Nanobody Edits at the Surface of a GyrI-like Domain

A phenylalanine on a beta strand marks the site considered here, with hydrophobic helix residues and more polar loops nearby. The target is a bacterial GyrI-like small molecule binding domain-containing protein, and the binder is a 112-residue nanobody. Every structure and outcome below comes from computation, and no affinity has been measured.

Target sequence: MANNIYGVINKTIPQLRCAKARDIGSRYHNQAIIYLLEKWLPNSGEKLGDFPPIFHYVNVGTSVKPEQMITDVYLPLLDH

Starting nanobody: EVQLVESGGGLVQAGGSLRLSCVASGITISSHIMAWYRQPPGNERDWVATIIGSYAAYADSVKGRFTVSRDNAKNTLYLQMNSLEPEDTATYYCWDETAGIWGQGTLVTVSS

Predicted starting complex, target first:
């Protein structure tokens, strides 16, 4: 039997135009993405695109303290 | 020990409605970024909706028909699915983005 217990597939992600923000701190706080959605987006003239928000966990591992965690958040926008 | 368990799937006629539940145990999801994904038969898992605080984002294919919500007192994420179409037939999965955890899935079959 195949050892693909996580359902690994090849997938192409499209080129996305995004609003990006960097969150520093515990990944349980989500301050940057909330700012993008509650404050930035309504005042930006932009609309959400047809793709989920993207979270890049830049530094991970047991040696990273929560307050030092870096998460880059990307909010895909609707193309013009 | 930590798990997400979906329920509420089943067979429904086109135009019908279903509400899916995702109950979290061993973890509190009230502040988490939560999502629903679906996997149509023979296809890849596709994004449906994401809830972040009070905001919800939806795939174009479900906008206006599906609503994601949560009840923090019950530690439960919901997906209300209205005006169901045969193309909505899939196994629906709960995803906790913050914790990196998938549920086991619940099957929704929409017949014409």
């Amino acid at each position: 039997m195949a050892n693909n217990i996580y359902g690994v597939i090849n997938k192409t992600i499209p080129q996305l135009r995004c609003a990006k923000a960097r969150d520093i701190g515990s990944r349980y706080h989500n301050q940057a993405i909330i700012y993008l959605l509650e404050k930035w987006l309504p005042n930006s003239g932009e609309k959400l695109g047809d793709f989920p928000p993207i979270f890049h966990y830049v530094n991970v591992g047991t040696s990273v303290k929560p307050e030092q965690m870096i998460t880059d958040v990307y909010l895909p926008l609707l193309d013009h | 020990e930590v798990q997400l368990v979906e329920s509420g799937g089943g067979l429904v006629q086109a135009g019908g409605s279903l509400r899916l539940s995702c109950v979290a145990s061993g973890i509190t999801i009230s502040s988490h970024i939560m999502a629903w994904y679906r996997q149509p038969p023979g296809n890849e898992r596709d994004w449906v909706a994401t809830i972040i605080g009070s905001y919800a984002a939806y795939a174009d294919s479900v906008k206006g028909r599906f609503t994601v919500s949560r009840d923090n007192a019950k530690n439960t994420l919901y997906l209300q699915m209205n005006s169901l179409e045969p193309e909505d037939t899939a196994t629906y999965y709960c995803w906790d983005e913050t914790a990196g955890i998938w549920g086991q899935g619940t099957l929704v079959t929409v017949s014409s």

Residues are numbered sequentially along each chain, without an antibody numbering scheme. In the starting model, the binder's CDR1 loop meets target Tyr28, Asn30 and the strand phenylalanine, Phe55. CDR2 covers target Ile33, Leu37, Glu38 and Pro53, while CDR3 reaches target Arg27, Tyr28, Phe55 and Tyr57. Edits always refer to the binder. Each variant is built on and compared with the template, the best design so far.

The first variant combines Ser31Tyr in CDR1 with Gly100Ser in CDR3, and predicted affinity falls sharply. In the template, Ser31 hydrogen-bonds through its backbone to target Asn30, and Gly100 makes no lasting contact. The variant has no reliably modelled pose. A bulky ring could crowd the interface, or losing glycine could strain CDR3, but the effects cannot be separated.

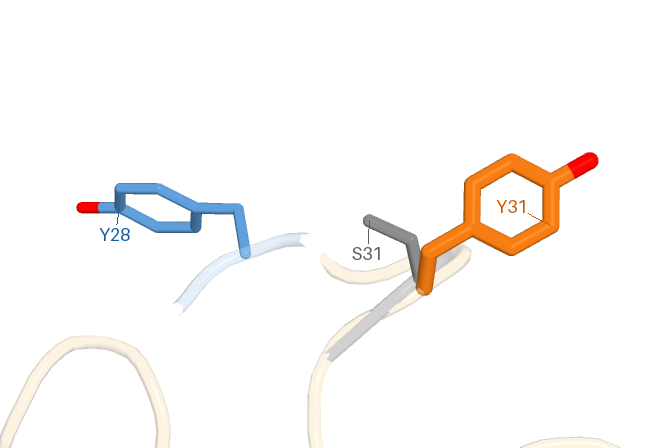
Ser31Tyr laid onto the template's pose near target Tyr28, with the old side chain in gray, the new one in orange and target residues in blue. Dashes in these pictures mark polar contacts in a single prediction; a bond that most other predictions lack is treated as absent in the text.

With Ile52Thr and Ala59His, both in CDR2, predicted binding is greatly reduced. Ile52 rests against target Ile33 and Leu37, whereas Ala59 only grazes target Asp50. The model cannot place this variant with confidence. A hydroxyl may suit the hydrophobic helix surface poorly, although the histidine could also be responsible.

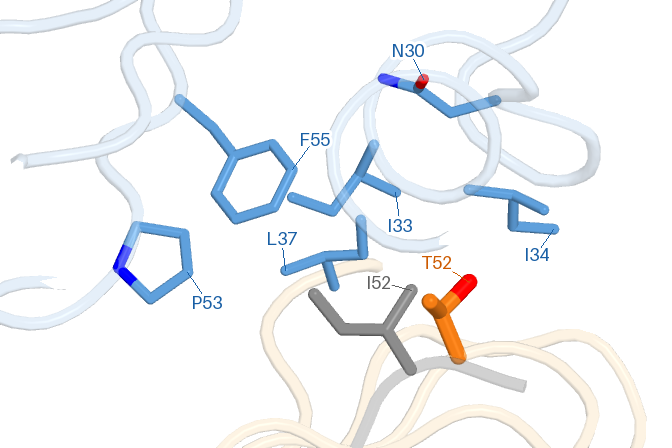
Ile52Thr with target Asn30, Ile33, Ile34, Leu37, Pro53 and Phe55.

Ile33Leu, in CDR1, is expected to hurt badly. The binder's isoleucine lies against target Asn30 and Phe55, and with leucine no dependable pose emerges. Since these side chains are isomers that branch at different carbons, the position probably demands a particular shape as well as hydrophobicity.

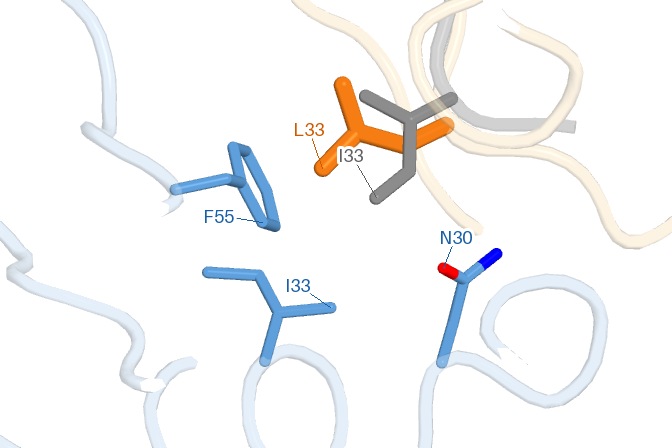
Ile33Leu with target Asn30, Ile33 and Phe55.

Ser31Leu, made alone, causes a large fall in predicted affinity. Leucine could in principle keep the backbone hydrogen bond to target Asn30, yet the placement of the binder becomes uncertain. A backbone held this close to the target may leave little room for a larger side chain.

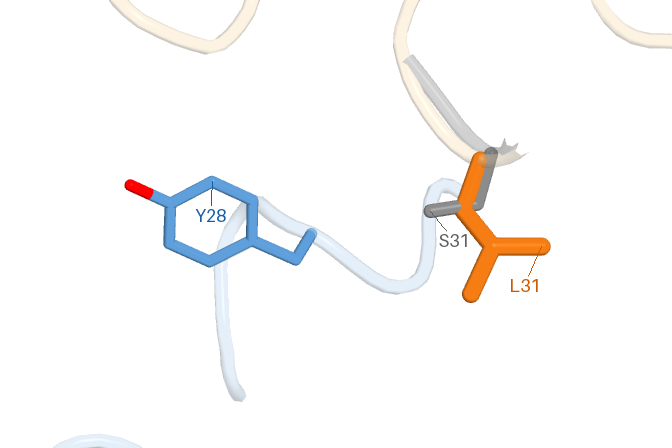
Ser31Leu laid onto the template's pose near target Tyr28.

Pairing Ser31Asp with Ile33His is expected to reduce affinity severely. The template's contacts with target Asn30 and Phe55 give way to an unresolved pose. One edit adds a charge and the other swaps a hydrocarbon for a polar ring, and either might account for the loss.

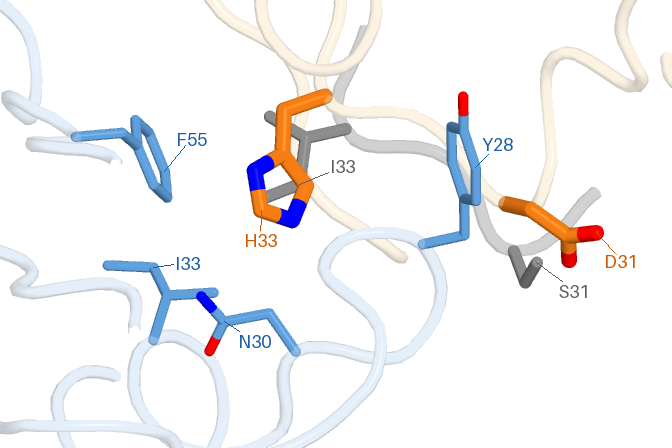
Ser31Asp and Ile33His with target Tyr28, Asn30, Ile33 and Phe55.

When Tyr55Met in CDR2 accompanies Glu97Phe in CDR3, predicted binding is much reduced. The binder's Tyr55 covers target Leu37 and Glu38. Glu97 lies against target Phe55 and hydrogen-bonds to target Tyr57 through both backbone and side chain. Phenylalanine cannot supply that side-chain bond, but with paired edits and no trustworthy pose, the cause remains open.

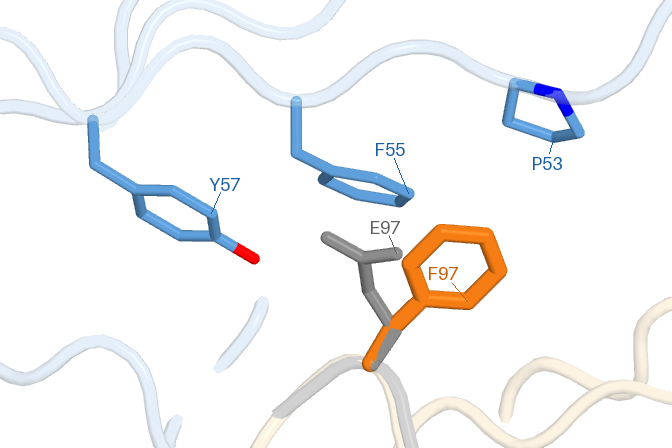
Glu97Phe laid onto the template's pose with target Pro53, Phe55 and Tyr57.

For Glu97Met on its own, predicted affinity falls steeply, and the model settles on no convincing arrangement. Methionine is roughly as long as glutamate but lacks its carboxylate. This suggests that reaching target Phe55 is not enough without the hydrogen bonding to target Tyr57.

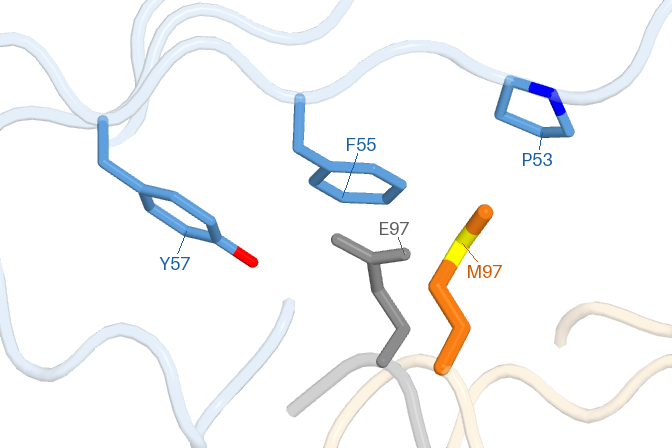
Glu97Met with target Pro53, Phe55 and Tyr57.

Thr98Ala, in CDR3, is expected to hurt. Alanine still touches target Tyr28, but the backbone hydrogen bond to target Arg27 disappears and the binder shifts. Binder His32, Ile33 and Trp47 lose contact with target Tyr28, Phe55 and Phe51, respectively. In exchange, binder Ser31 bonds to the backbone of target His29, binder Ile52 meets target Phe55, and binder Tyr55 meets target Pro52. Threonine may therefore help to seat the loop.

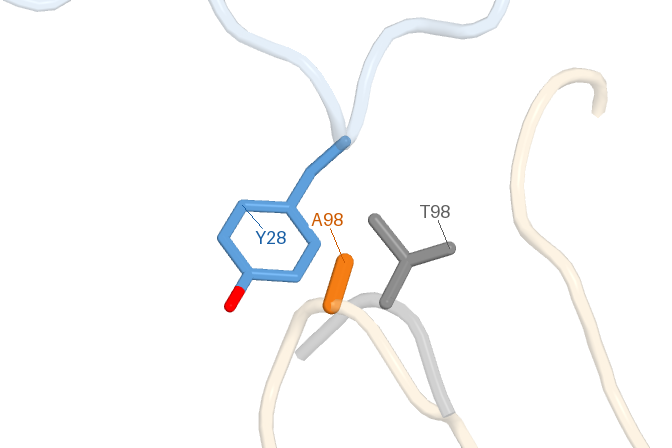
Thr98Ala near target Tyr28, with the old binder laid onto the new pose.

Under the CDR1 edit His32Arg, predicted binding is strongly reduced. Arginine lies against target Tyr28 just as histidine does, so the contacts do not explain the loss. The starting design remains the template.

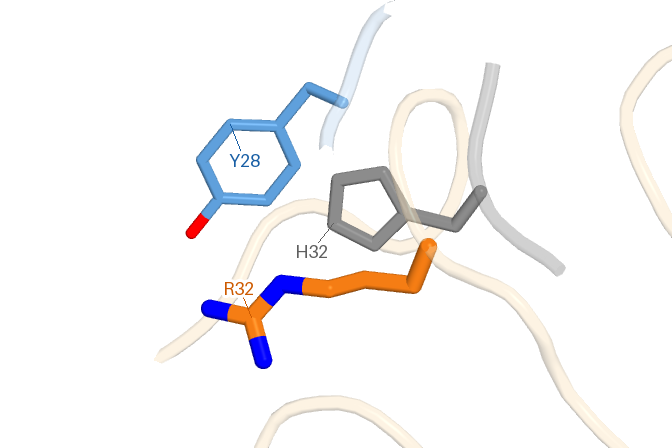
His32Arg beside target Tyr28.

Ser54Arg, in CDR2, is expected to enhance affinity. Serine has no persistent partner, whereas the long, positively charged arginine forms a salt bridge with Glu38 on the target's helix. The gain plausibly comes from adding this pairing at a previously unused position. The variant becomes the template.

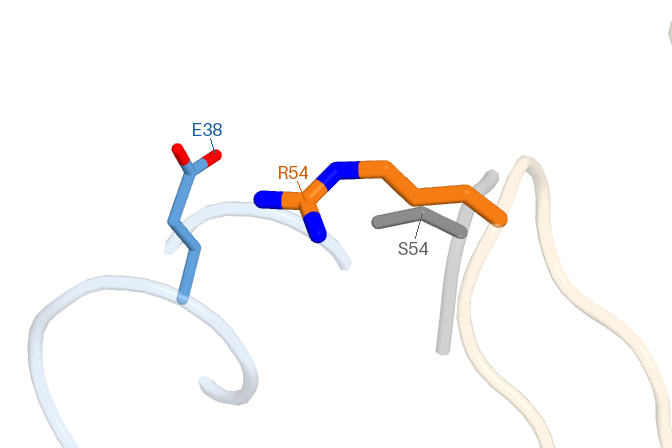
Ser54Arg with target Glu38.

With Tyr55Phe and Thr98Asn together, predicted affinity rises. The binder's new phenylalanine keeps the contacts with target Leu37 and Glu38. Thr98 touches only target Tyr28 in the current template's model. Asn98 retains that contact, hydrogen-bonds through its backbone to target Arg27, and uses its side chain to bond to the Arg27 backbone and to target Asn30. An amide both donates and accepts hydrogen bonds, which suits this polar loop, though neither edit is tested alone. Both are carried forward.

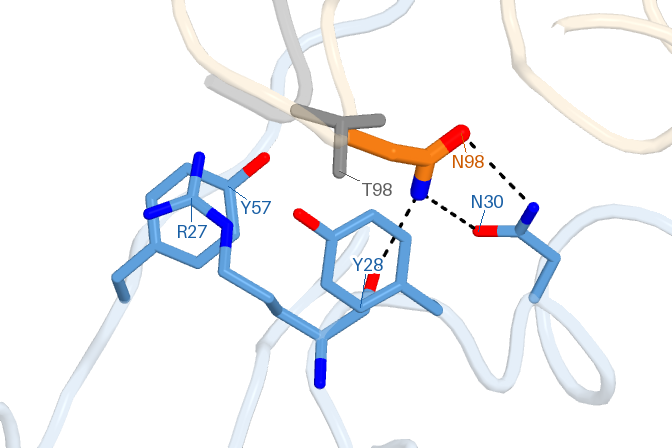
Thr98Asn with target Arg27, Tyr28, Asn30 and Tyr57.

Asn98Trp is expected to reduce affinity. The indole leans on target Arg27 and Tyr28, but the asparagine's hydrogen bonds are gone, as is the backbone bond from binder Glu97 to target Tyr57. Binder Ile52 gains a contact with target Pro53. The extra packing apparently fails to make up for the lost polar interactions, and Asn98 stays.

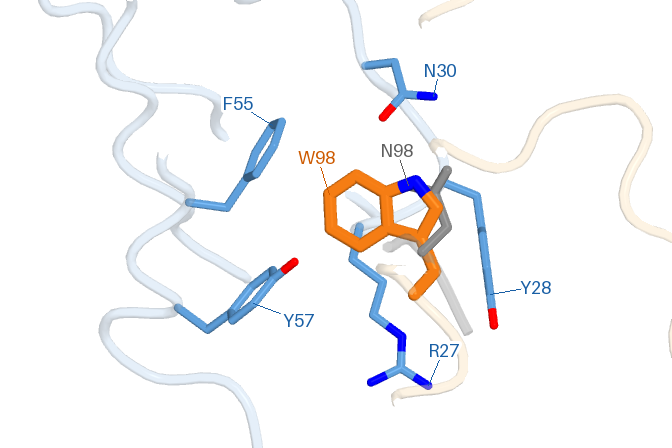
Asn98Trp with target Arg27, Tyr28, Asn30, Phe55 and Tyr57.

After Ala57Leu in CDR2, predicted binding is improved. Alanine scarcely reaches target Leu48, while leucine nestles against target Leu37, Leu48 and Pro53. Binder Thr50 loses its own contact with Pro53, but fuller coverage of this hydrophobic patch seems to outweigh that. Leu57 joins the template.

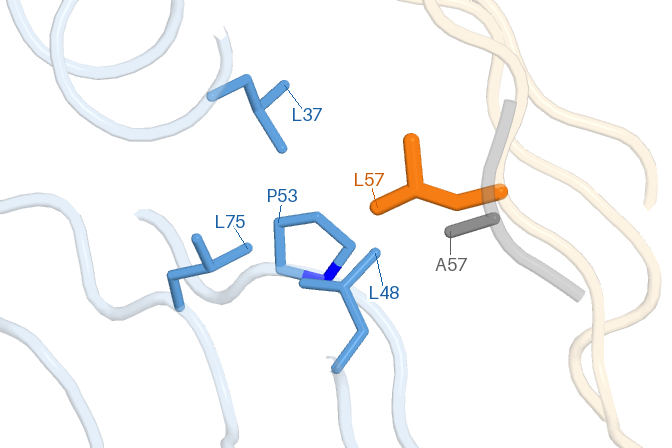
Ala57Leu with target Leu37, Leu48, Pro53 and Leu75.

Ile52Val leaves predicted binding essentially unchanged. Valine is one carbon smaller but still meets target Ile33 and Leu37, so a branched hydrophobic side chain of either size appears sufficient. The template keeps isoleucine.

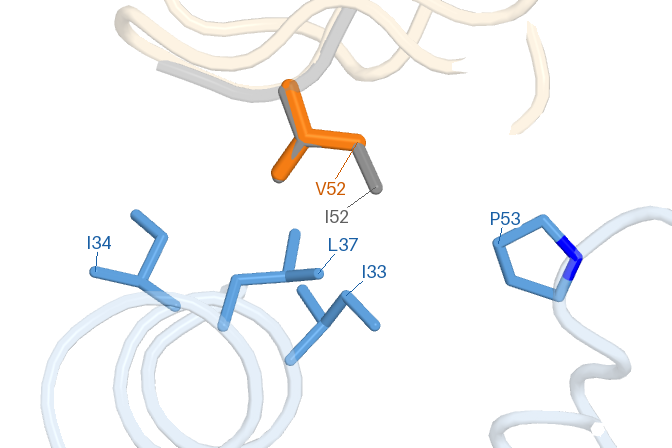
Ile52Val with target Ile33, Ile34, Leu37 and Pro53.

Gly53Ser, in CDR2, is expected neither to help nor to hurt. Glycine has no regular contact, and serine adds one with target Ile34. A small polar group probably gains little from touching a hydrocarbon, and the edit is not adopted.

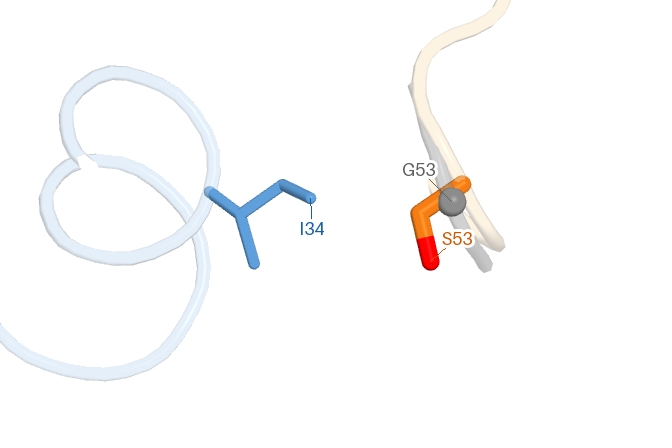
Gly53Ser beside target Ile34.

With Phe55Asn, predicted affinity holds about level. Asparagine stays against target Leu37 and replaces the ring's packing on target Glu38 with a hydrogen bond, while binder Arg54 now packs against that glutamate. Where a hydrophobic residue borders a charged one, either chemistry seems workable. The template retains phenylalanine.

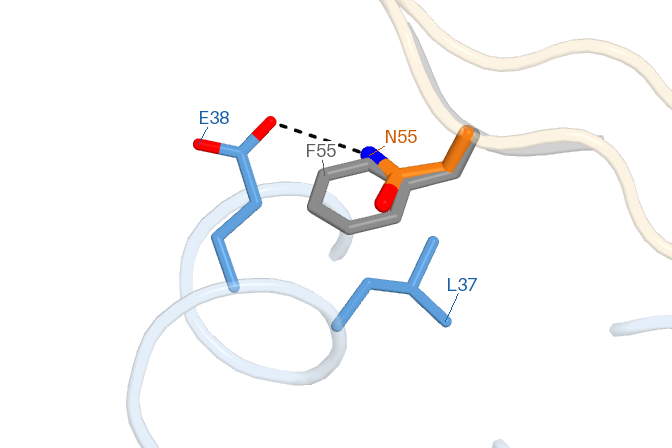
Phe55Asn with target Leu37 and Glu38.

Glu97Trp is expected to hurt substantially. Tryptophan preserves the contact with target Phe55, and binder Ile52 picks up target Ile34, but the hydrogen bonding to target Tyr57 is lost. As with methionine, the result points to a need for a hydrogen-bond acceptor here.

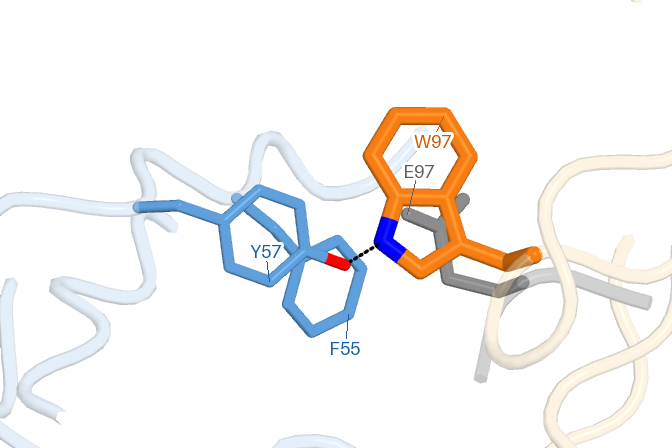
Glu97Trp with target Phe55 and Tyr57.

For Leu57Ile, predicted binding is effectively unchanged. Isoleucine gives up target Leu37 while keeping target Leu48 and Pro53, which suggests that this patch is forgiving about branching. The template keeps leucine.

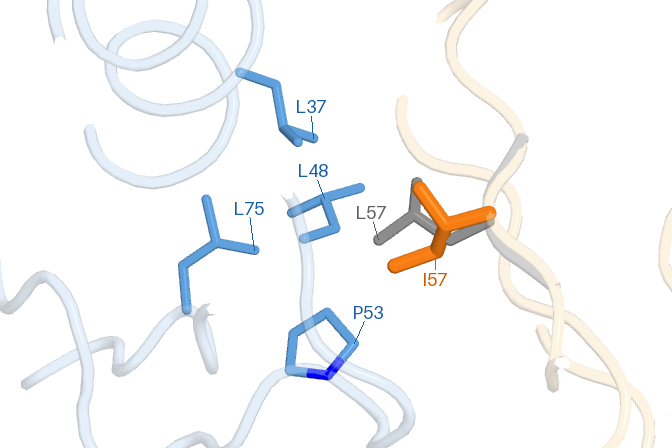
Leu57Ile with target Leu37, Leu48, Pro53 and Leu75.

The best design overall carries Ser54Arg, Tyr55Phe, Ala57Leu and Thr98Asn. Its predicted binding is greatly improved over the start, and its interface is modelled with confidence. The salt bridge from Arg54 is not a steady contact in this final model, so that explanation deserves caution.

Final nanobody: EVQLVESGGGLVQAGGSLRLSCVASGITISSHIMAWYRQPPGNERDWVATIIGRFALYADSVKGRFTVSRDNAKNTLYLQMNSLEPEDTATYYCWDENAGIWGQGTLVTVSS

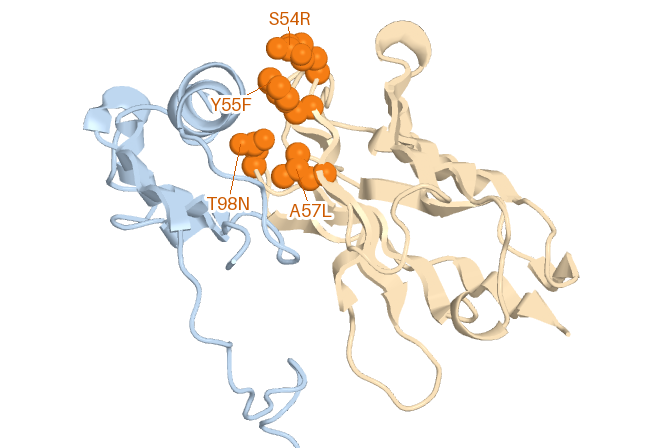
The whole final complex, with the target in pale blue, the binder in pale orange and side chains that differ from the start as orange spheres.

Against this target, the predictions favor a binder that keeps Glu97 bonded to target Tyr57 and Ile33 fitted against target Asn30 and Phe55, with Ser31 and His32 left intact. At binder position 98 they favor a compact polar side chain, such as asparagine, facing the loop from target Arg27 to Asn30. The hydrophobic surface around target Ile33, Leu37, Leu48 and Pro53 is best served by isoleucine or valine at binder position 52 and leucine or isoleucine at 57. Near target Glu38, arginine is favored at binder position 54, while 55 accepts an aromatic ring or an amide. The binder's framework completes the interface, with Trp47 on target Phe51 and Pro52, Glu44 on target Lys11 and Asp60 beside target Asp50, although these positions are untested.

The predictions argue against bulk at binder position 31, arginine at 32, even the isomer leucine at 33, hydrophobic replacements at 97, and alanine or tryptophan at 98.